A lone tryptophan, the only one in the sequence, sits in the mostly helical site considered here on LafD, a protein from the Vibrio harveyi group. Its indole offers a broad nonpolar face and an NH that can donate a hydrogen bond. The binder was an 85-residue helical miniprotein. All structures were predicted, and all changes in binding were computed from them rather than measured.

Target: MDNKHKHSPQRYRKLSNNIRHAADAQDWAALKRYDLLLRQLLRDDQKVLSHPALAKVIREAKAEHNAACEKLRIATQAIEREMQQARGLQDRAMAYQLTTPRGIVL

Starting binder: SESEKLIKYFEELKPEAEELLDEKEKKERIEFIDLAIEYLKKNPNLKKNKLAVIKILVENPSFIRELLKKEDKKDEEKKDEEKKD

Structure prediction before any mutation:
């Protein structure tokens, strides 16, 4: 049962490919735009998310998005370490700050 | 240069950080912005993809949570409902 809202399974497959290519090219601005598009498609299709024609491609798009976000997270951590290293502040205080956000420090 | 433009932009973010209520969070925020500025000054030849990462990191300290844009709404809904009960 295809709906008429321009949201076919093919749109999710194209978005998955675009997300993967953006992450591979380190085009983080494009990845952010594709994140917004994926969220919009999921909102538009929220009543048919379990439809057999969509469920698999939606799961795959979410998996590609998660993998791309992981690559971005790794890139930000690497840059953060480079910034700390350049100043000579090579201790674990930055890692603790990122893992204890609610003022456990004091 | 692109690095110089980004440095100027980061300098403009520091007044917003001064408005934070938690003194430790404010200090850590300003120190991180200054760290990024210092790094950009020492590395003027950074590629555009690295500049984009640095910009994202400085703009959003909790980057992973902010990428989905649902962190505040989820926590607000859960906490408000629990507190009412």
């Amino acid at each position: 049962m295809d709906n008429k809202h321009k949201h076919s399974p093919q749109r999710y497959r194209k978005l998955s490919n675009n997300i993967r290519h953006a992450a591979d090219a380190q085009d983080w601005a494009a990845l952010k735009r594709y994140d917004l598009l994926l969220r919009q498609l999921l909102r538009d299709d929220q009543k048919v998310l379990s439809h057999p024609a969509l469920a698999k491609v939606i799961r795959e798009a979410k998996a590609e998005h998660n993998a791309a976000c992981e690559k971005l997270r790794i890139a930000t951590q690497a840059i953060e370490r480079e910034m700390q290293q350049a100043r000579g502040l090579q201790d674990r205080a930055m890692a603790y700050q990122l893992t204890t956000p609610r003022g456990i420090v004091l | 240069s692109e690095s110089e433009k980004l440095i100027k932009y980061f300098e403009e973010l520091k007044p917003e950080a001064e408005e934070l209520l938690d003194e430790k969070e404010k200090k850590e925020r300003i120190e991180f912005i200054d760290l990024a500025i210092e790094y950009l000054k020492k590395n003027p030849n950074l590629k555009k993809n690295k500049l984009a990462v640095i910009k994202i990191l400085v703009e959003n300290p909790s980057f992973i949570r902010e990428l989905l844009k649902k962190e505040d709404k989820k926590d607000e809904e859960k906490k408000d409902e629990e507190k009412k009960d």

At the start, binder helix 2 lay against target M83, helix 3 ran past the tryptophan, W28, and across T76 and I79, and helix 4 reached C69 and L72. Each candidate was made from, and compared with, the best design so far, the incumbent.

## Candidate 1: positions 52 and 53

A52→S and V53→T together were predicted to strengthen binding greatly. A52 had made no steady contact, whereas serine hydrogen-bonded to the backbone of target Q26. Threonine, shaped much like valine, kept the contacts with target A75, T76 and I79 and added a hydrogen bond to W28. The new bonds probably helped, although the pose also shifted. This became the incumbent.

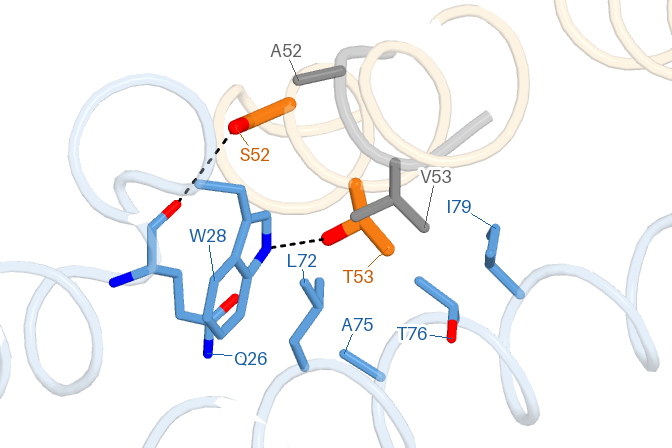
V53→T and A52→S near target Q26, W28 and I79, with old side chains gray, new ones orange and target residues blue. In every panel, a dashed line is a polar contact in that particular model; the text goes by what most predictions agree on, which may be fewer bonds.

## Candidate 2: positions 35, 42, 52 and 53

L35→V, K42→D, S52→D and T53→V were predicted to destabilize the complex severely. Both recently gained hydrogen bonds disappeared, and D52 brought its negative charge near target D27. On helix 2, V35 reached target M83 but no longer Q84 or R87, and D42 lost the lysine's hydrogen bond to Q90. No single loss could be blamed, and the incumbent stayed.

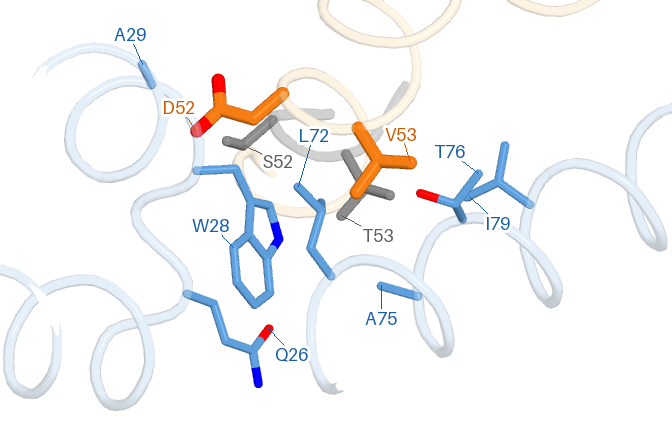
T53→V and S52→D with target Q26, W28, T76 and I79.

## Candidate 3: positions 38, 42, 57 and 66

Predicted binding was essentially unchanged by E38→I, K42→H, L57→M and E66→D. The binder gave up salt bridges from E38 to target R87 and from E66 to target R39. Meanwhile I38 and H42 settled against target A86 and Q90, and M57 extended to I79. Either the bridges mattered little or new contacts offset them. Nothing was kept.

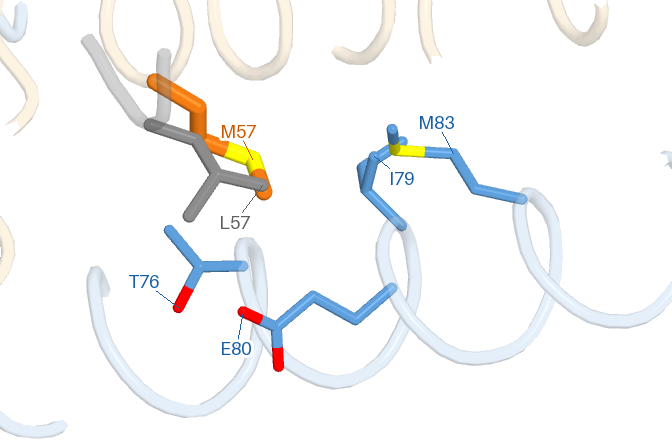
L57→M with target T76, I79, E80 and M83.

## Candidate 4: positions 35 and 60

L35→F with N60→Q left the predicted stability about the same. Phenylalanine still covered target M83 and R87, though not Q84, and glutamine touched target K32 as asparagine had. Position 35 apparently had room for a ring. The incumbent remained.

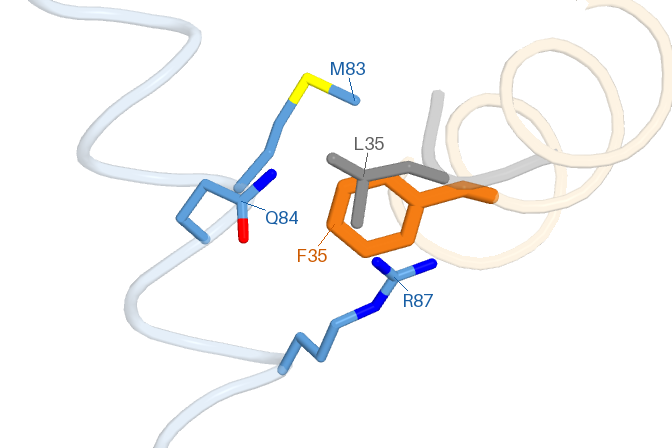
L35→F beside target M83, Q84 and R87.

## Candidate 5: positions 53 and 63

T53→V and F63→K were predicted to weaken binding sharply. Valine could not hydrogen-bond to target W28, and binder S52 also lost its bond to Q26. F63 had rested against target K32, D35 and L72, while lysine found no steady partner. Either loss could have contributed, and both mutations were dropped.

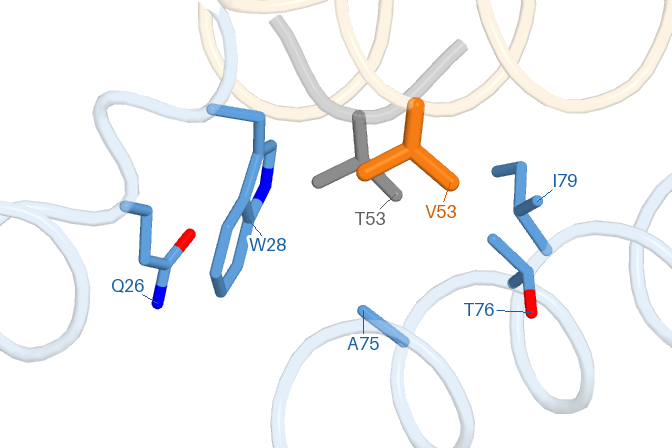
T53→V with target Q26, W28, A75, T76 and I79.

## Candidate 6: positions 34 and 68

With D34→N and L68→I, the model predicted no real change in binding. Position 34 only grazed target R87 in either form. Isoleucine retained leucine's contact with target R73 but lost Q77. These conservative changes seemed tolerated, but were not adopted.

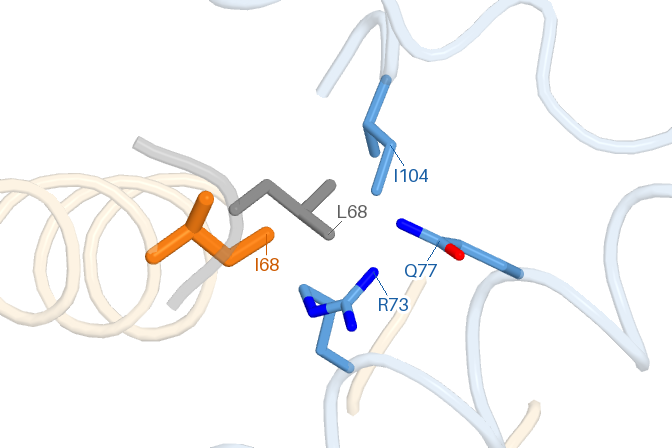
L68→I near target R73 and Q77.

## Candidate 7: positions 49 and 57

N49→Q and L57→I were predicted to stabilize the complex. Glutamine lay against target Q26 as asparagine had, and isoleucine kept T76 while losing E80. Elsewhere, binder N60 gained a hydrogen bond to target K32. That may have helped, but contacts at the mutated positions did not explain the gain. This candidate became the incumbent.

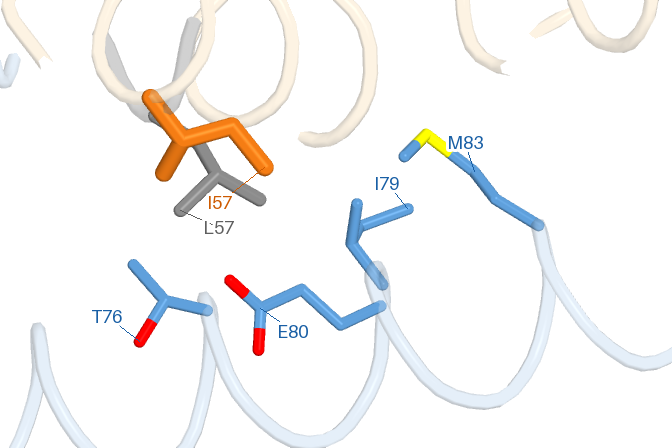
L57→I with target T76, I79, E80 and M83.

## Candidate 8: positions 32 and 39

A large loss of predicted stability followed F32→L and Y39→R. Leucine scarcely reached target M83, which the phenylalanine had covered. The tyrosine had spanned target I79, E82, M83 and A86 and hydrogen-bonded to E82. Arginine formed a salt bridge to E82 and still met M83, but left I79 and A86. The charge pair apparently could not replace the lost ring contacts, and the pair was discarded.

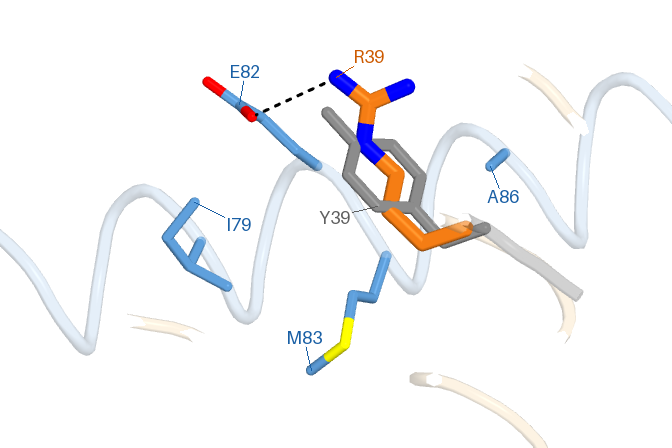
Y39→R with target I79, E82, M83 and A86.

## Candidate 9: positions 64 and 83

I64→F and K83→R were predicted to weaken binding substantially. Binder position 83 made no steady contact either way. F64 still met target L72, but the pose shifted, separating binder N60 from target K32 and binder F63 from target D35. The ring may have been too bulky for that spot. The incumbent stood.

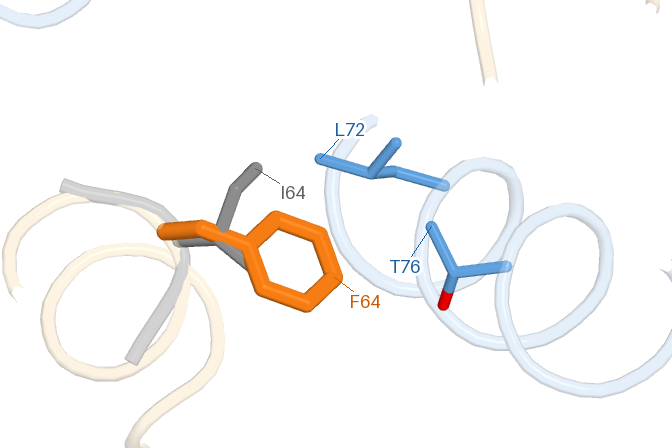
I64→F beside target L72 and T76.

## Candidate 10: positions 42 and 53

K42→D combined with T53→I was predicted to destabilize the complex. Aspartate lost the lysine's hydrogen bond to the backbone of target A86. Isoleucine kept target A75 and I79 but lost T76 and the bond to W28. The pose moved, and binder S52 released target Q26, suggesting that the neighboring hydroxyls worked together. Neither mutation was retained.

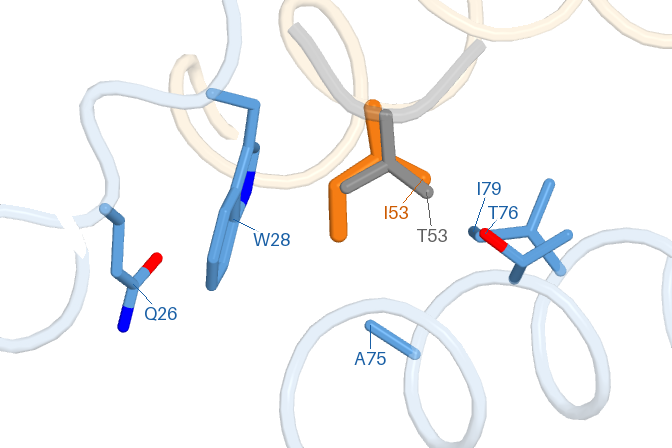
T53→I with target Q26, W28, A75, T76 and I79.

## Candidate 11: positions 38, 52, 63 and 67

Binding was predicted to weaken greatly with E38→N, S52→D, F63→G and L67→Q. Position 38 only brushed target R87 before and after. D52 lost the bond to target Q26, G63 had no side chain to reach K32 and D35, and Q67 left C69. The pose shifted, plausibly because helices 3 and 4 both lost footholds. The candidate was set aside.

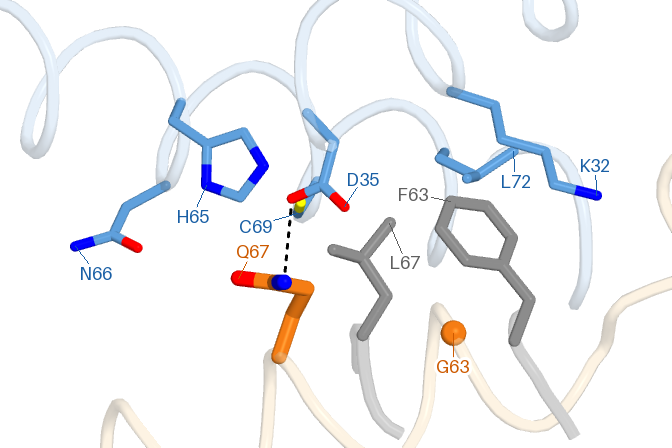
L67→Q and F63→G with target K32, D35, C69 and L72.

## Candidate 12: positions 63 and 68

F63→K and L68→F lowered the predicted stability. F68 added target C69 and L72 to the existing R73 contact. However, K63 again made no steady contact, perhaps repelled by target K32, and binder N60 lost that lysine too. The extra contacts seemingly did not compensate, so the incumbent was kept.

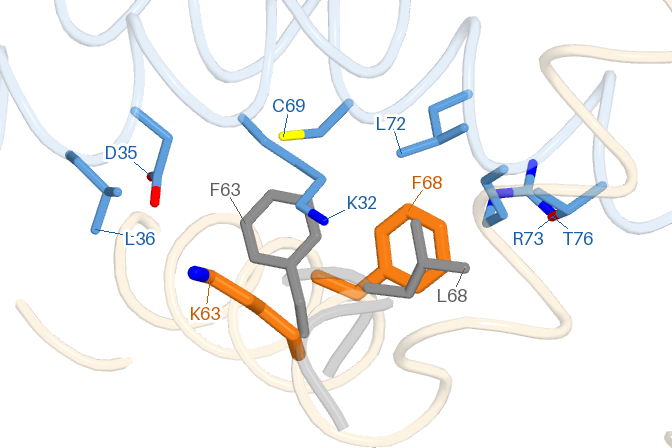
L68→F and F63→K with target K32, D35, C69, L72 and R73.

## Candidate 13: positions 32 and 66

F32→H and E66→P were predicted to leave binding much as it was. Histidine exchanged the contact with target M83 for a hydrogen bond to E80, so a polar ring seemed acceptable here. Proline lost only a marginal contact with target R39. Neither was carried forward.

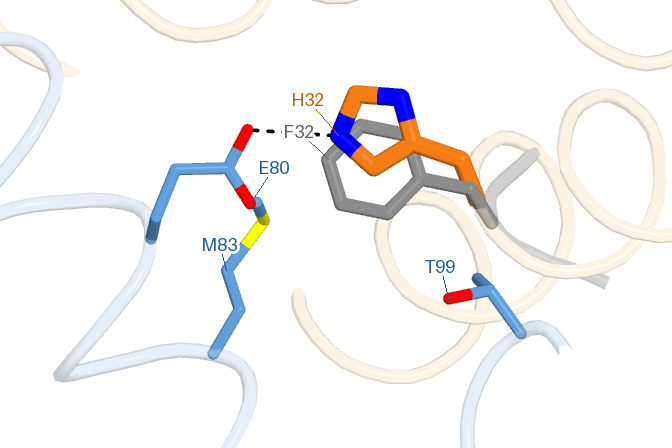
F32→H near target E80 and M83, with the old binder laid onto the new pose.

## Candidate 14: positions 3, 42, 60 and 68

S3→A, K42→Q, N60→D and L68→I were predicted to strengthen binding. Position 3 had no steady contact, and Q42 traded the bond to target A86 for light contact with A86 and Q90. In the binder's loop, D60 turned a hydrogen bond to target K32 into a salt bridge, while I68 reached target T76 as well as R73. Since L68→I had earlier belonged to a neutral pair, the salt bridge was a plausible but unproven source of the gain. All four entered the incumbent.

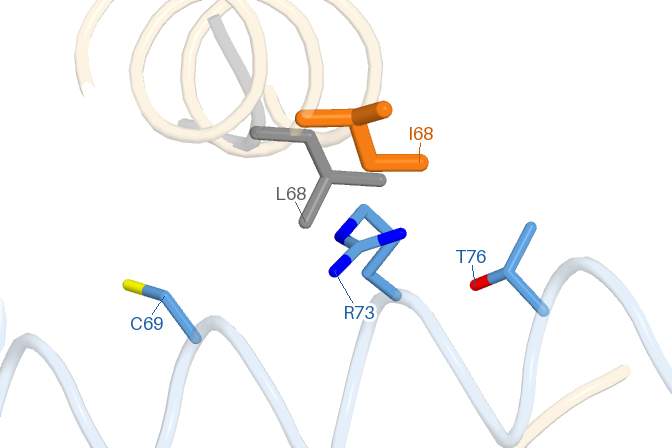
L68→I with target C69, R73 and T76.

## Candidate 15: positions 63 and 68

The complex was predicted to be destabilized by F63→E and I68→A. E63 formed a salt bridge to target K32 but left D35, and binder D60 lost its own bridge, as though the acids competed for the lysine. A68 touched target L72 and R73 but not T76. The bond from binder S52 to the target W28 backbone and the bridge from binder E66 to target R39 also vanished. The incumbent held.

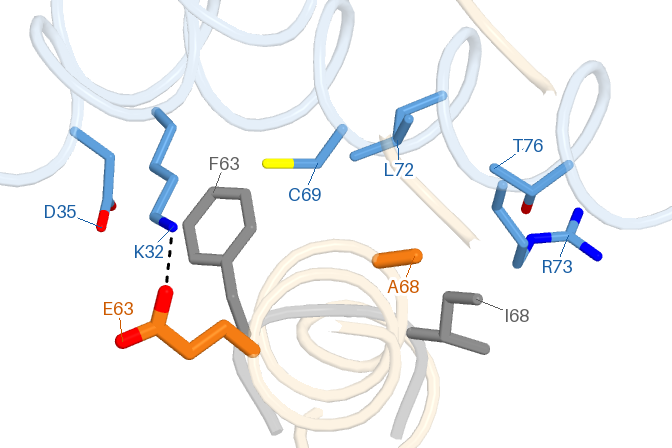
I68→A and F63→E with target K32, D35, L72, R73 and T76.

## Candidate 16: positions 49 and 50

Q49→L and K50→I were predicted to weaken binding by a wide margin. L49 still touched target Q26 and I50 still touched I79, but the salt bridge from K50 to target E82 was gone, as was the bond from binder S52 to the W28 backbone. Preserving nonpolar contact was apparently not enough beside these polar groups. Both mutations were rejected.

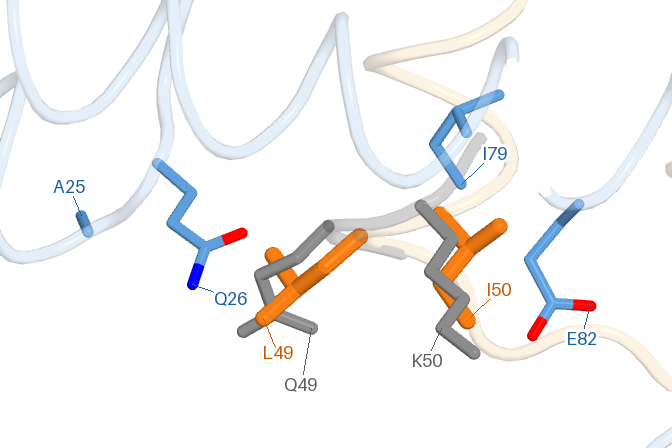
Q49→L and K50→I with target A25, Q26, I79 and E82.

## Candidate 17: positions 36 and 56

For A36→L with I56→Y, the prediction was a strong destabilization. Leucine pressed more fully against target M83, and tyrosine reached beyond W28 to target A29 and K32. Yet the pose shifted, and binder F32, E38 and Y39 lost target E80, R87 and A86, respectively. The added bulk probably pushed helix 2 out of place. The incumbent was unchanged.

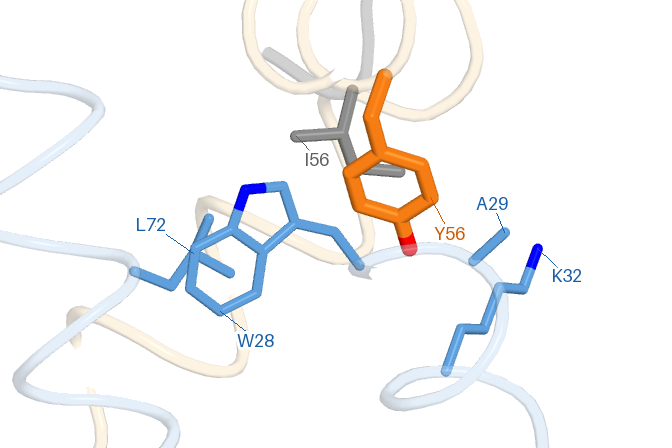
I56→Y with target W28, A29, K32 and L72.

## Candidate 18: positions 35 and 53

L35→A and T53→V were predicted to weaken binding. Alanine only skimmed target M83 and R87, and valine touched W28 without the hydrogen bond. As the pose moved, binder F32 left target E80 and M83, and binder E38 lost its bridge to R87, suggesting that leucine had helped seat helix 2. Neither mutation was kept.

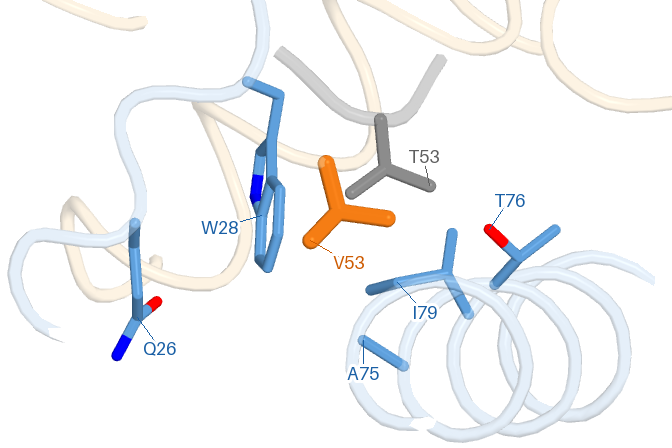
T53→V with target Q26, W28, A75, T76 and I79.

## What the target wants

Candidate 14 was the best design overall, predicted to bind far more strongly than the start through a confidently modelled interface. It carried S3→A, K42→Q, N49→Q, A52→S, V53→T, L57→I, N60→D and L68→I.

Final binder: SEAEKLIKYFEELKPEAEELLDEKEKKERIEFIDLAIEYLKQNPNLKKQKLSTIKIIVEDPSFIRELIKKEDKKDEEKKDEEKKD

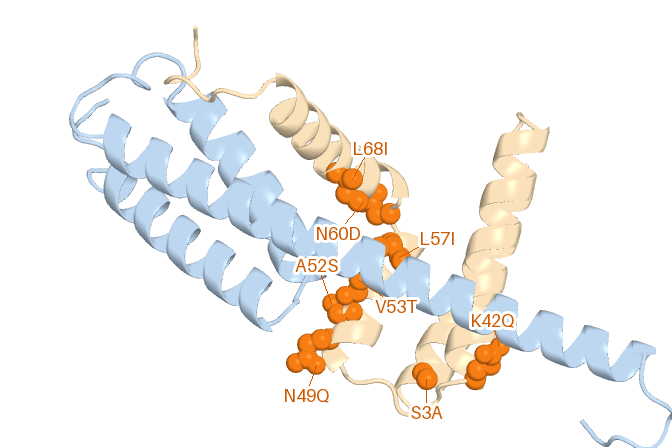
The final complex, with the target pale blue, the binder pale orange and side chains that differ from the start as orange spheres.

Because mutations always came in groups, the preferences at individual positions were inferences. The predictions favored small hydroxyl side chains at binder positions 52 and 53: serine for the backbone of target Q26 and W28, and threonine to hydrogen-bond to W28 while touching A75 and I79. Around target M83, they favored tyrosine at binder position 39, leucine or phenylalanine at 35, and a ring at 32. They also favored binder K50 opposite target E82, an acid at 60 and phenylalanine at 63 beside target K32, and aliphatic residues at 56, 57, 64, 67 and 68 along the target's helices. The binder's acids at 38 and 66 appeared replaceable.

The changes to avoid, on these predictions, were a purely nonpolar residue at binder position 53, aspartate at 42 or 52, loss of the charge at 50 or the ring at 39 or 63, a smaller side chain at 35, and added bulk at 36, 56 or 64.